The target was an inorganic diphosphatase from the Terrabacteria group.

Target sequence: MKPDLGAWLGKRVRVDVDRPLGSTHPLFPELRYPLNYGEIPGTLGGDGHPIDAYLLGWEEPLREAEGIVIAILVRADDAEDKLVVAREGTSWTDEEILEQVAFQERYFRTRLRR

Starting minibinder: QSREERRRRRRRLLKRLEQDIALLRKIIRERREEARNGENSEEIEAEIEEMLRILRRLEEMVRELEREEEEELLQ

Structure prediction before any mutation:
Amino acid sequence: MKPDLGAWLGKRVRVDVDRPLGSTHPLFPELRYPLNYGEIPGTLGGDGHPIDAYLLGWEEPLREAEGIVIAILVRADDAEDKLVVAREGTSWTDEEILEQVAFQERYFRTRLRR
Amino acid sequence: QSREERRRRRRRLLKRLEQDIALLRKIIRERREEARNGENSEEIEAEIEEMLRILRRLEEMVRELEREEEEELLQ
């Protein structure tokens, strides 16, 4: 049973980035990150590790950033749902969010929850 | 301190490797379905074989890190 991440919606969080924008996975280069991706320290997700998050609204690679949780990516076929964290002051439609995360989410049965 | 930092780094690396393994398995599954449904199956099968090699290497890395974790705890 995965934890319900709804309480995170609207919260300001810090994301530590370990997959910076423009990076490729060192072992399979087909997985290129067109955005910054990382985890929210001090949290526990469905897999027992910190919750992973996509960062939207930055155009350069980061090591960390603070933003607002604007959506949950609910993965029906995975142990952990993911969060979408946006740069403060930006606005994103559901379609824009799904387009931004599709590079990785296309391999999962994902729905957006806001 | 230094020991604690090494353990934290190892655990983070293990997390990402396990996630990478899971993702790669899904990619392989999708590529196998494409090979059954279309042309260019020879090219797709070659890609699958390369991905399986990578998967085995990732699994070895996980086992090695798990062994290192256990050895450090026994010391």

Nothing was measured at the bench: every structure and every effect on binding here came from a model's predictions.

## Mutant 1: Glu18→Lys + Ala22→Ser

Binder Glu18 and Ala22, both on the first helix, had no steady contact with the target. Replacing them was predicted to strengthen binding, and this mutant became the incumbent, the design to beat.

Lys18 found no steady partner, and Ser22 only grazed target Asp78. Binder Gln19 gained a hydrogen bond to target Glu80, while binder Glu30 stopped packing on target Tyr107. A more positive helix may have suited this acidic region, but neither substitution was tested alone.

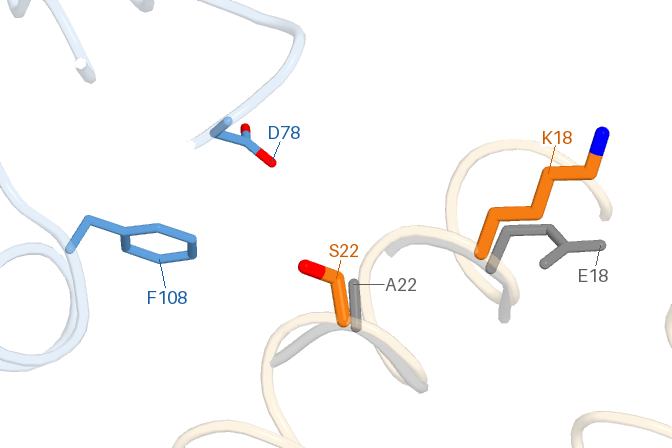
Glu18→Lys + Ala22→Ser near target Asp78 and Phe108, with old side chains in gray, new ones in orange and target residues in blue. Only one of the repeated predictions is pictured each time, with dashes for its possible hydrogen bonds; a bond that most other predictions lack is treated as absent in the text.

## Mutant 2: Glu30→Tyr

In the incumbent, binder Glu30, further along the first helix, formed a salt bridge with target Arg106. Tyrosine left predicted binding essentially unchanged and was not kept.

The ring packed on target Tyr107. Binder Lys26 gained a hydrogen bond to the backbone of target Asp77, and binder Arg12 came off target Glu39. Trading an ion pair for aromatic packing apparently broke even.

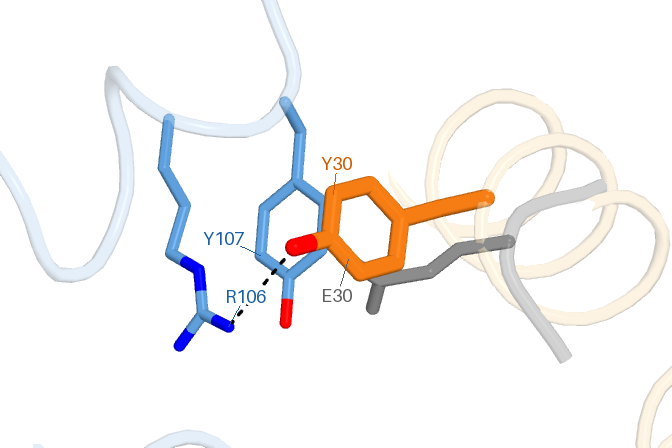
Glu30→Tyr with target Arg106 and Tyr107.

## Mutant 3: Leu17→Asn

Binder Leu17 sat on the first helix without steadily touching the target. By the model, the asparagine mutant was about as likely to bind, so the incumbent stayed.

Asn17 made no contact either, which probably explained why a swap from hydrophobic to polar mattered so little.

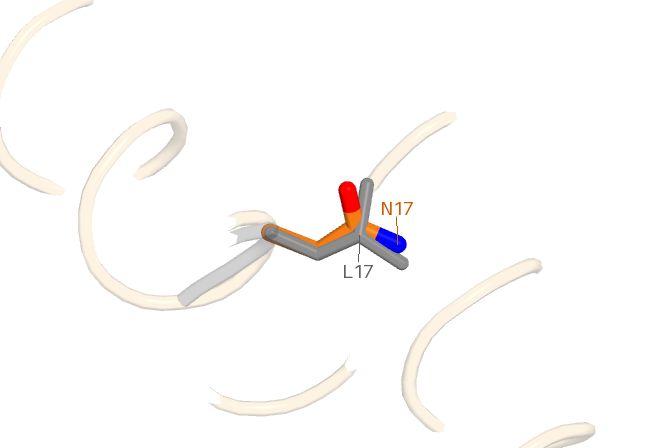
Leu17→Asn, with no target residue close enough to draw.

## Mutant 4: Arg11→Ser

Binder Arg11, early in the first helix, only brushed target His49. Serine made no real difference to predicted binding, and arginine was retained.

Ser11 brushed the same histidine, suggesting that neither length nor positive charge was doing much here.

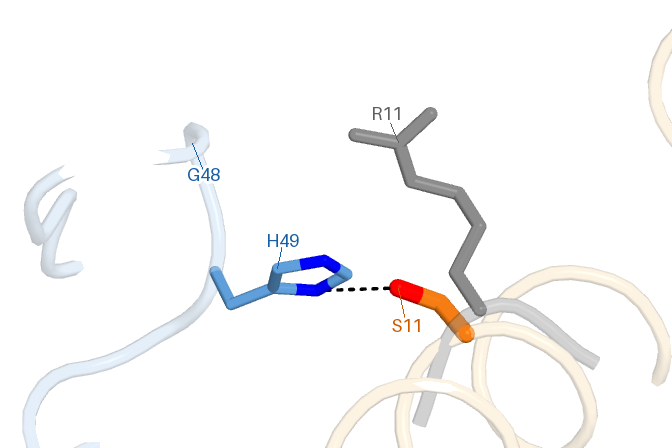
Arg11→Ser beside target Gly48 and His49.

## Mutant 5: Arg12→His + Lys26→Tyr

On the binder's first helix, Arg12 lay against target Glu39, while Lys26 formed a salt bridge with target Asp77 and packed on target Tyr107 and Phe108. This pair was predicted to weaken binding severely and was discarded.

The model could not place the binder with confidence, so there were no new contacts to interpret. Losing positive charge beside acidic residues could have hurt, as could crowding a ring against the target's aromatics.

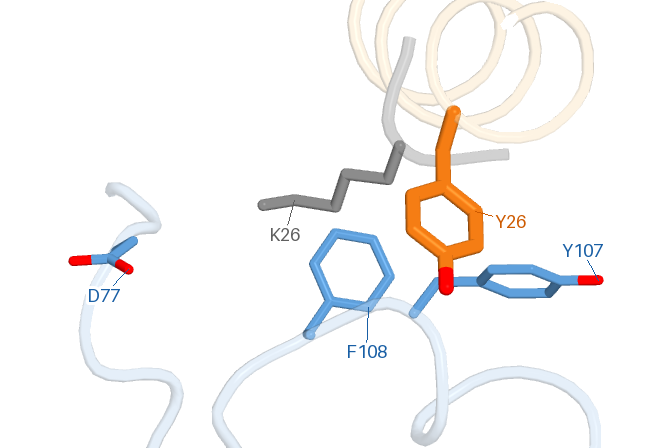
Lys26→Tyr with target Asp77, Tyr107 and Phe108.

## Mutant 6: Glu47→Asp

Binder Glu47, on the second helix, sat near the like charge of the target's Glu30. Shortening it left the mutant no more or less likely to bind, by the model, and the incumbent held.

Asp47 had no steady target contact, and binder Ile54 lost its packing on target Leu27. Either the repulsion had been minor or the lost packing offset its relief.

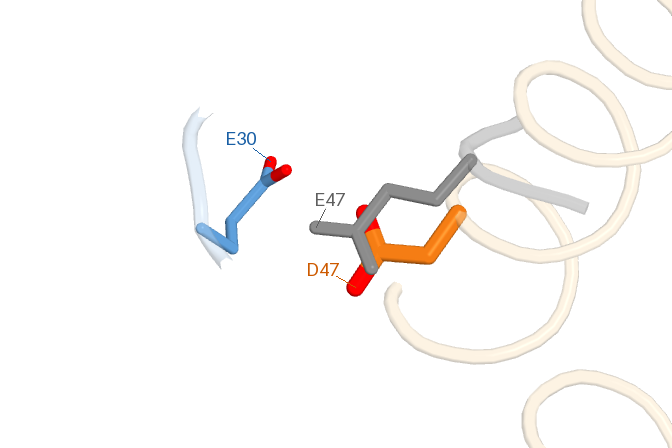
Glu47→Asp near the target's Glu30.

## Mutant 7: Arg16→Lys + Lys26→Ile

Binder Arg16, on the first helix, formed salt bridges with target Asp18 and Asp52, though it also lay near positively charged target Arg19. Binder Lys26 still reached target Asp77, Tyr107 and Phe108. The model rated this mutant far less likely to bind, and it was dropped.

No reliable bound arrangement emerged. Lysine preserved the charge at 16 but lacked arginine's broad hydrogen-bonding group, and branched isoleucine may have fitted poorly at 26. Like mutant 5, this one put a bulky hydrophobic residue there, but both carried another substitution that could have been responsible.

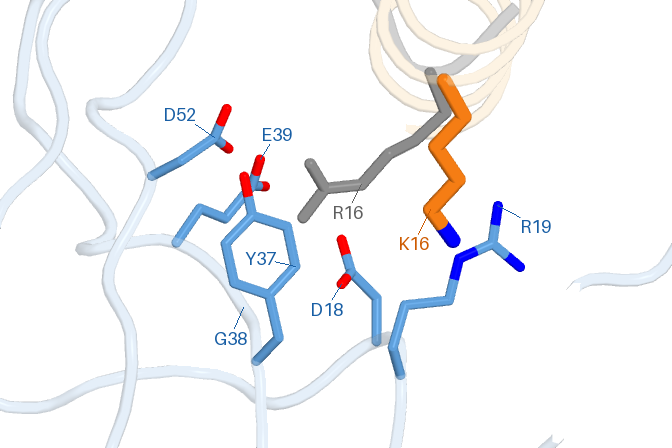
Arg16→Lys among target Asp18, Arg19, Glu39 and Asp52.

## Mutant 8: Arg12→Val + Asp20→Asn

Binder Arg12 rested on target Glu39, and binder Asp20, midway along the first helix, packed against and hydrogen-bonded to target His25. Together the substitutions were predicted to weaken binding, so neither was kept.

Val12 merely skimmed target His49, while Asn20 kept the His25 bond and packed on target Leu27. Binder Ser22 and Leu23 picked up target Asp78 and Phe28, respectively, but binder Lys15 lost its salt bridge to target Glu39 and binder Ile54 left Leu27. Abandoning Glu39 was a plausible cost, as was valine's poor helix propensity.

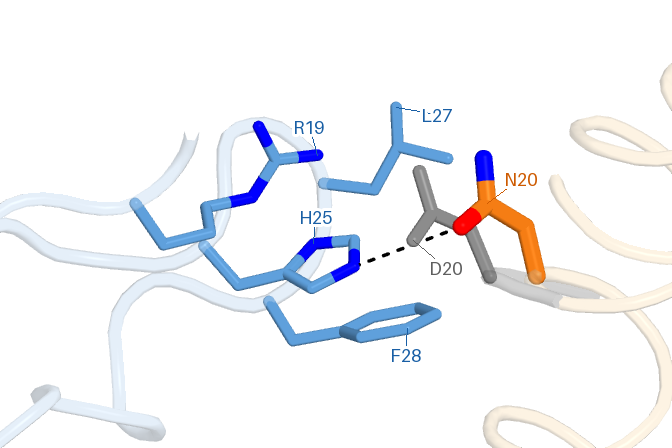
Asp20→Asn with target Arg19, His25, Leu27 and Phe28.

## Mutant 9: Gln19→Ser + Asp20→Ser

Binder Gln19 hydrogen-bonded to target Asp52 and Glu80, and its neighbor Asp20 to target His25. With both cut back to serine, predicted binding stayed level, and the incumbent remained.

The serines only skimmed the target, and binder Arg16 lost its salt bridge to Asp52. In return, binder Ser22 hydrogen-bonded to target Asp78, binder Leu23 packed on target Phe28, and binder Lys26 bonded to the target's Asp77 backbone. The original hydrogen bonds seemed replaceable.

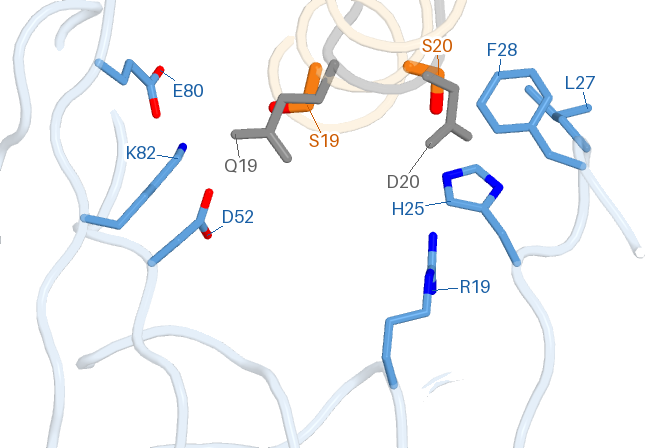
Gln19→Ser + Asp20→Ser with target His25, Leu27, Phe28, Asp52 and Glu80.

## Mutant 10: Lys26→Gly + Ile54→Leu

Binder Lys26 paired with target Asp77 and lay across target Tyr107 and Phe108, while binder Ile54, on the second helix, packed on target Leu27. This combination was predicted to strengthen binding greatly and became the new incumbent.

Gly26 hardly touched Tyr107, and Leu54 only grazed target Phe28. The new contacts arose elsewhere: binder Arg11 hydrogen-bonded to the backbone of target Gly48, binder Asp20 packed on Leu27, and binder Ser22 hydrogen-bonded to target Asp78. Binder Arg12 left target Glu39, and binder Arg16 gave up its salt bridges.

Glycine usually destabilizes a helix, but removing the side chain may have let this one settle better against the target's aromatics. That would fit the results with tyrosine and isoleucine at 26, although Leu54 could also have contributed.

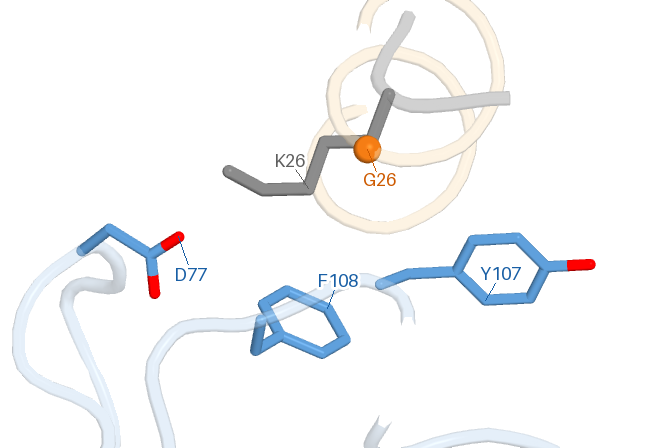
Lys26→Gly with target Asp77, Tyr107 and Phe108.

## Mutant 11: Arg11→Glu + Lys15→His

Binder Arg11 now bonded to the target's Gly48 backbone and packed on target His49. One turn along, binder Lys15 formed salt bridges with target Glu39 and Asp52, packed on His49 and hydrogen-bonded to the backbone of target Pro50. By the model, the mutant was less likely to bind, and it was set aside.

Glu11 made a backbone hydrogen bond to His49. His15 packed on that residue and hydrogen-bonded to Asp52, but the salt bridges were gone. A shorter, mostly neutral histidine probably could not replace lysine between the carboxylates, and the added negative charge at 11 may have compounded the loss.

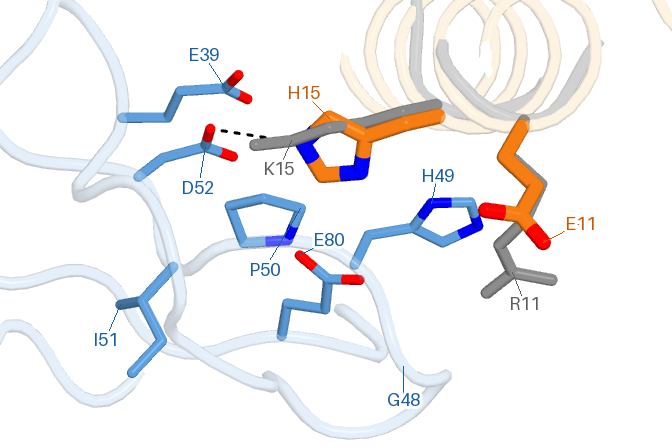
Arg11→Glu + Lys15→His with target Glu39, Gly48, His49, Pro50 and Asp52.

## Mutant 12: Glu30→Tyr

In the current incumbent, binder Glu30 formed a salt bridge with target Arg106 and packed on target Tyr107. Tyrosine was predicted to strengthen binding, and this mutant took over.

The ring packed on both Arg106 and Tyr107. Binder Arg29 traded a hydrogen bond to the Tyr107 backbone for packing on target Asp77. The same substitution had been neutral in mutant 2, so its value depended on the background. Perhaps Gly26, one helical turn away, left the ring room to lie better.

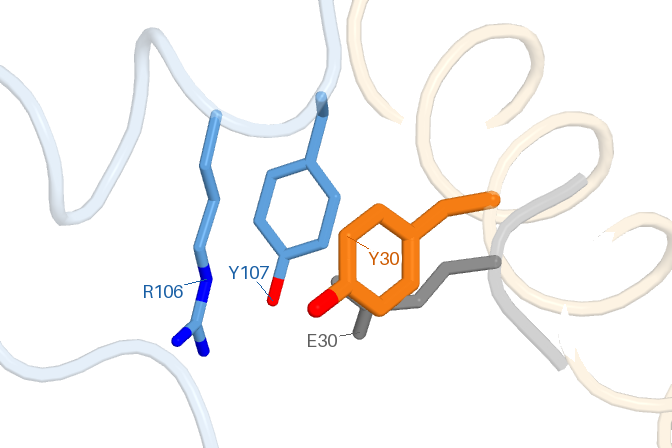
Glu30→Tyr against target Arg106 and Tyr107.

## Mutant 13: Leu23→Phe

Binder Leu23, on the first helix, nestled against target Phe28, Leu31 and Phe108. Phenylalanine was predicted to weaken binding, so leucine stayed.

Phe23 kept those partners and also reached target Gln104 and Tyr107. The contacts alone did not explain the decline, but the larger, rigid ring may have overfilled a hydrophobic patch that leucine already fitted.

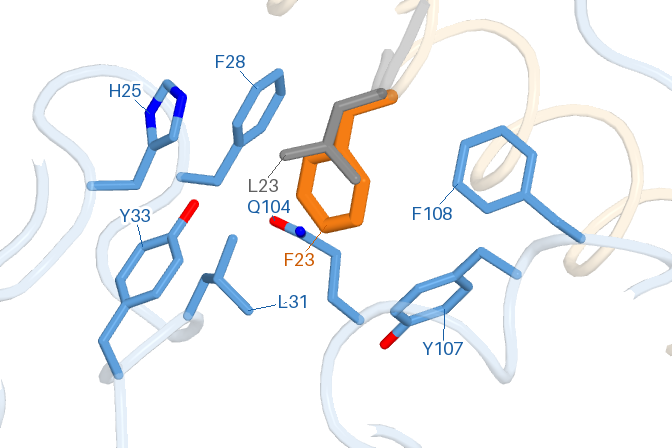
Leu23→Phe among target Phe28, Leu31, Gln104, Tyr107 and Phe108.

## Mutant 14: Arg11→Gln

Binder Arg11 hydrogen-bonded to the backbone of target Gly48. The model found the glutamine mutant about equally likely to bind, and it was not adopted.

Gln11 packed on target His49 instead. As with serine earlier, the position appeared to tolerate a neutral polar residue.

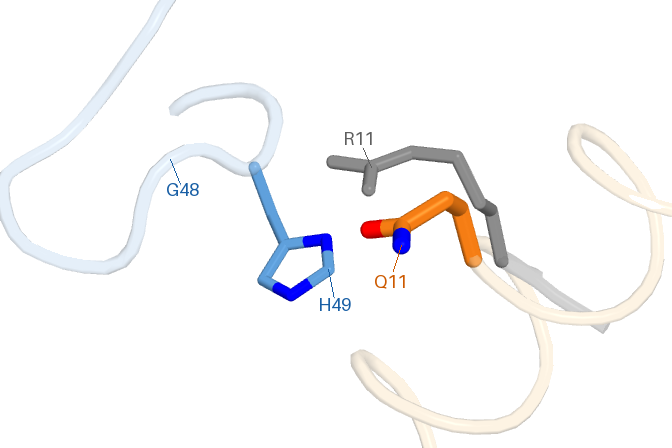
Arg11→Gln beside target Gly48 and His49.

## Mutant 15: Glu42→Pro

Binder Glu42, near the start of the second helix, had no steady target contact. Predicted binding held steady with proline, and the incumbent was unchanged.

Pro42 also stayed clear of the target. Proline is often tolerated in a helix's first turn, which may be why it did no evident harm.

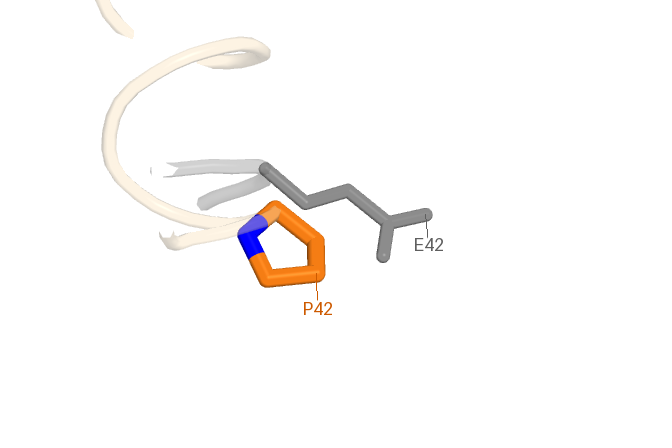
Glu42→Pro, with no target residue near enough to show.

## Mutant 16: Asp20→Glu + Ser22→Lys

Binder Asp20 hydrogen-bonded to target His25 and packed on target Leu27, while binder Ser22 hydrogen-bonded to target Asp78. Lengthening both made the design much less likely to bind, by the model, and the mutant was rejected.

Glu20 packed on His25 and Leu27 but lost the hydrogen bond, and Lys22 formed a salt bridge with Asp78. Binder Leu23 reached target Tyr107, and binder Arg29 shifted from target Asp77 to the Tyr107 backbone. The lost bond seemed an insufficient explanation, since mutant 9 had managed without it. More likely, one or both longer side chains disturbed a close fit.

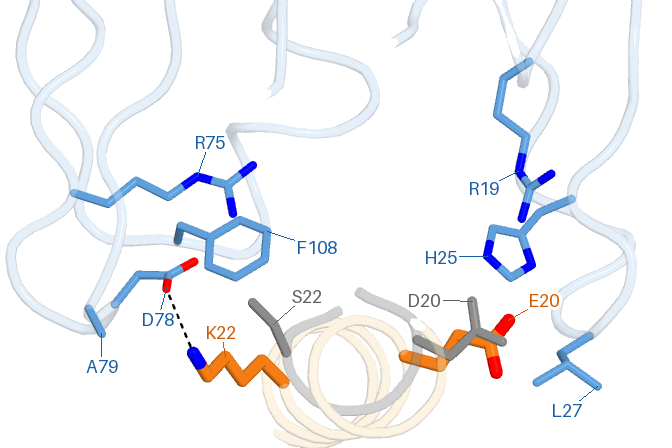
Asp20→Glu + Ser22→Lys with target His25, Leu27 and Asp78.

## Mutant 17: Gln19→Ser

Binder Gln19 hydrogen-bonded to target Asp52. Serine was predicted neither to strengthen nor to weaken binding appreciably, so glutamine remained.

Ser19 made only glancing contact with Asp52. In agreement with mutant 9, this hydrogen bond seemed to add little.

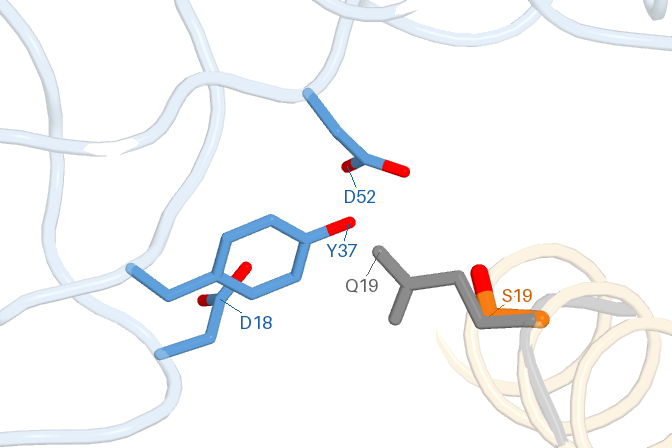
Gln19→Ser near target Asp18, Tyr37 and Asp52.

## The final design and the target's preferences

The best design was mutant 12, carrying Glu18→Lys + Ala22→Ser + Lys26→Gly + Glu30→Tyr + Ile54→Leu. Its interface was modelled with confidence, and it was predicted to bind far more strongly than the starting design.

Final minibinder: QSREERRRRRRRLLKRLKQDISLLRGIIRYRREEARNGENSEEIEAEIEEMLRLLRRLEEMVRELEREEEEELLQ

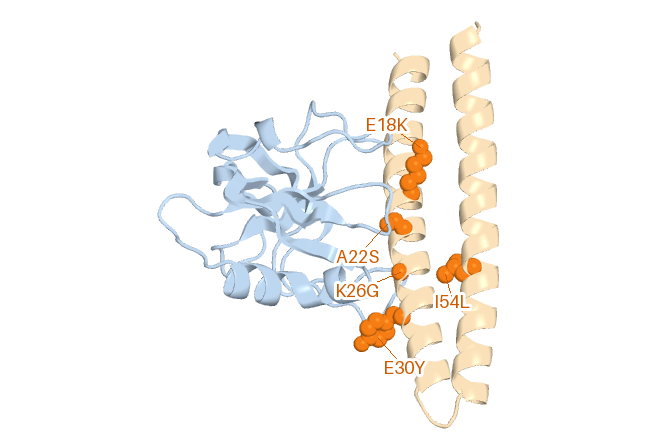
The final complex, with the target in pale blue, the binder in pale orange and the side chains that differ from the start as orange spheres.

The predictions favored an interface carried by the binder's first helix. At one end, they favored a long, positive side chain at 15, where lysine bridged target Glu39 and Asp52. In the middle, binder Leu23, Leu24 and Ile27 covered the hydrophobic surface formed by target Phe28, Leu31, Tyr107 and Phe108, although only position 23 was varied. At the other end, binder Tyr30 lay on target Arg106 and Tyr107, helping only once Gly26 and Leu54 were present, and binder Arg29 paired with target Asp77.

Around that core, the model favored small residues: Asp20 by target His25, Ser22 by target Asp78, and glycine at 26, though each was tested only alongside another substitution. Binder positions 11, 17, 19, 42 and 47 tolerated their single substitutions.

The predictions argued against phenylalanine at 23 and, with less certainty about which substitution was responsible, against bulky hydrophobic residues at 26, longer side chains at 20 and 22, and removing the positive charges at 11 and 15 together. On this target, a close fit appeared to matter more than an extra contact or salt bridge.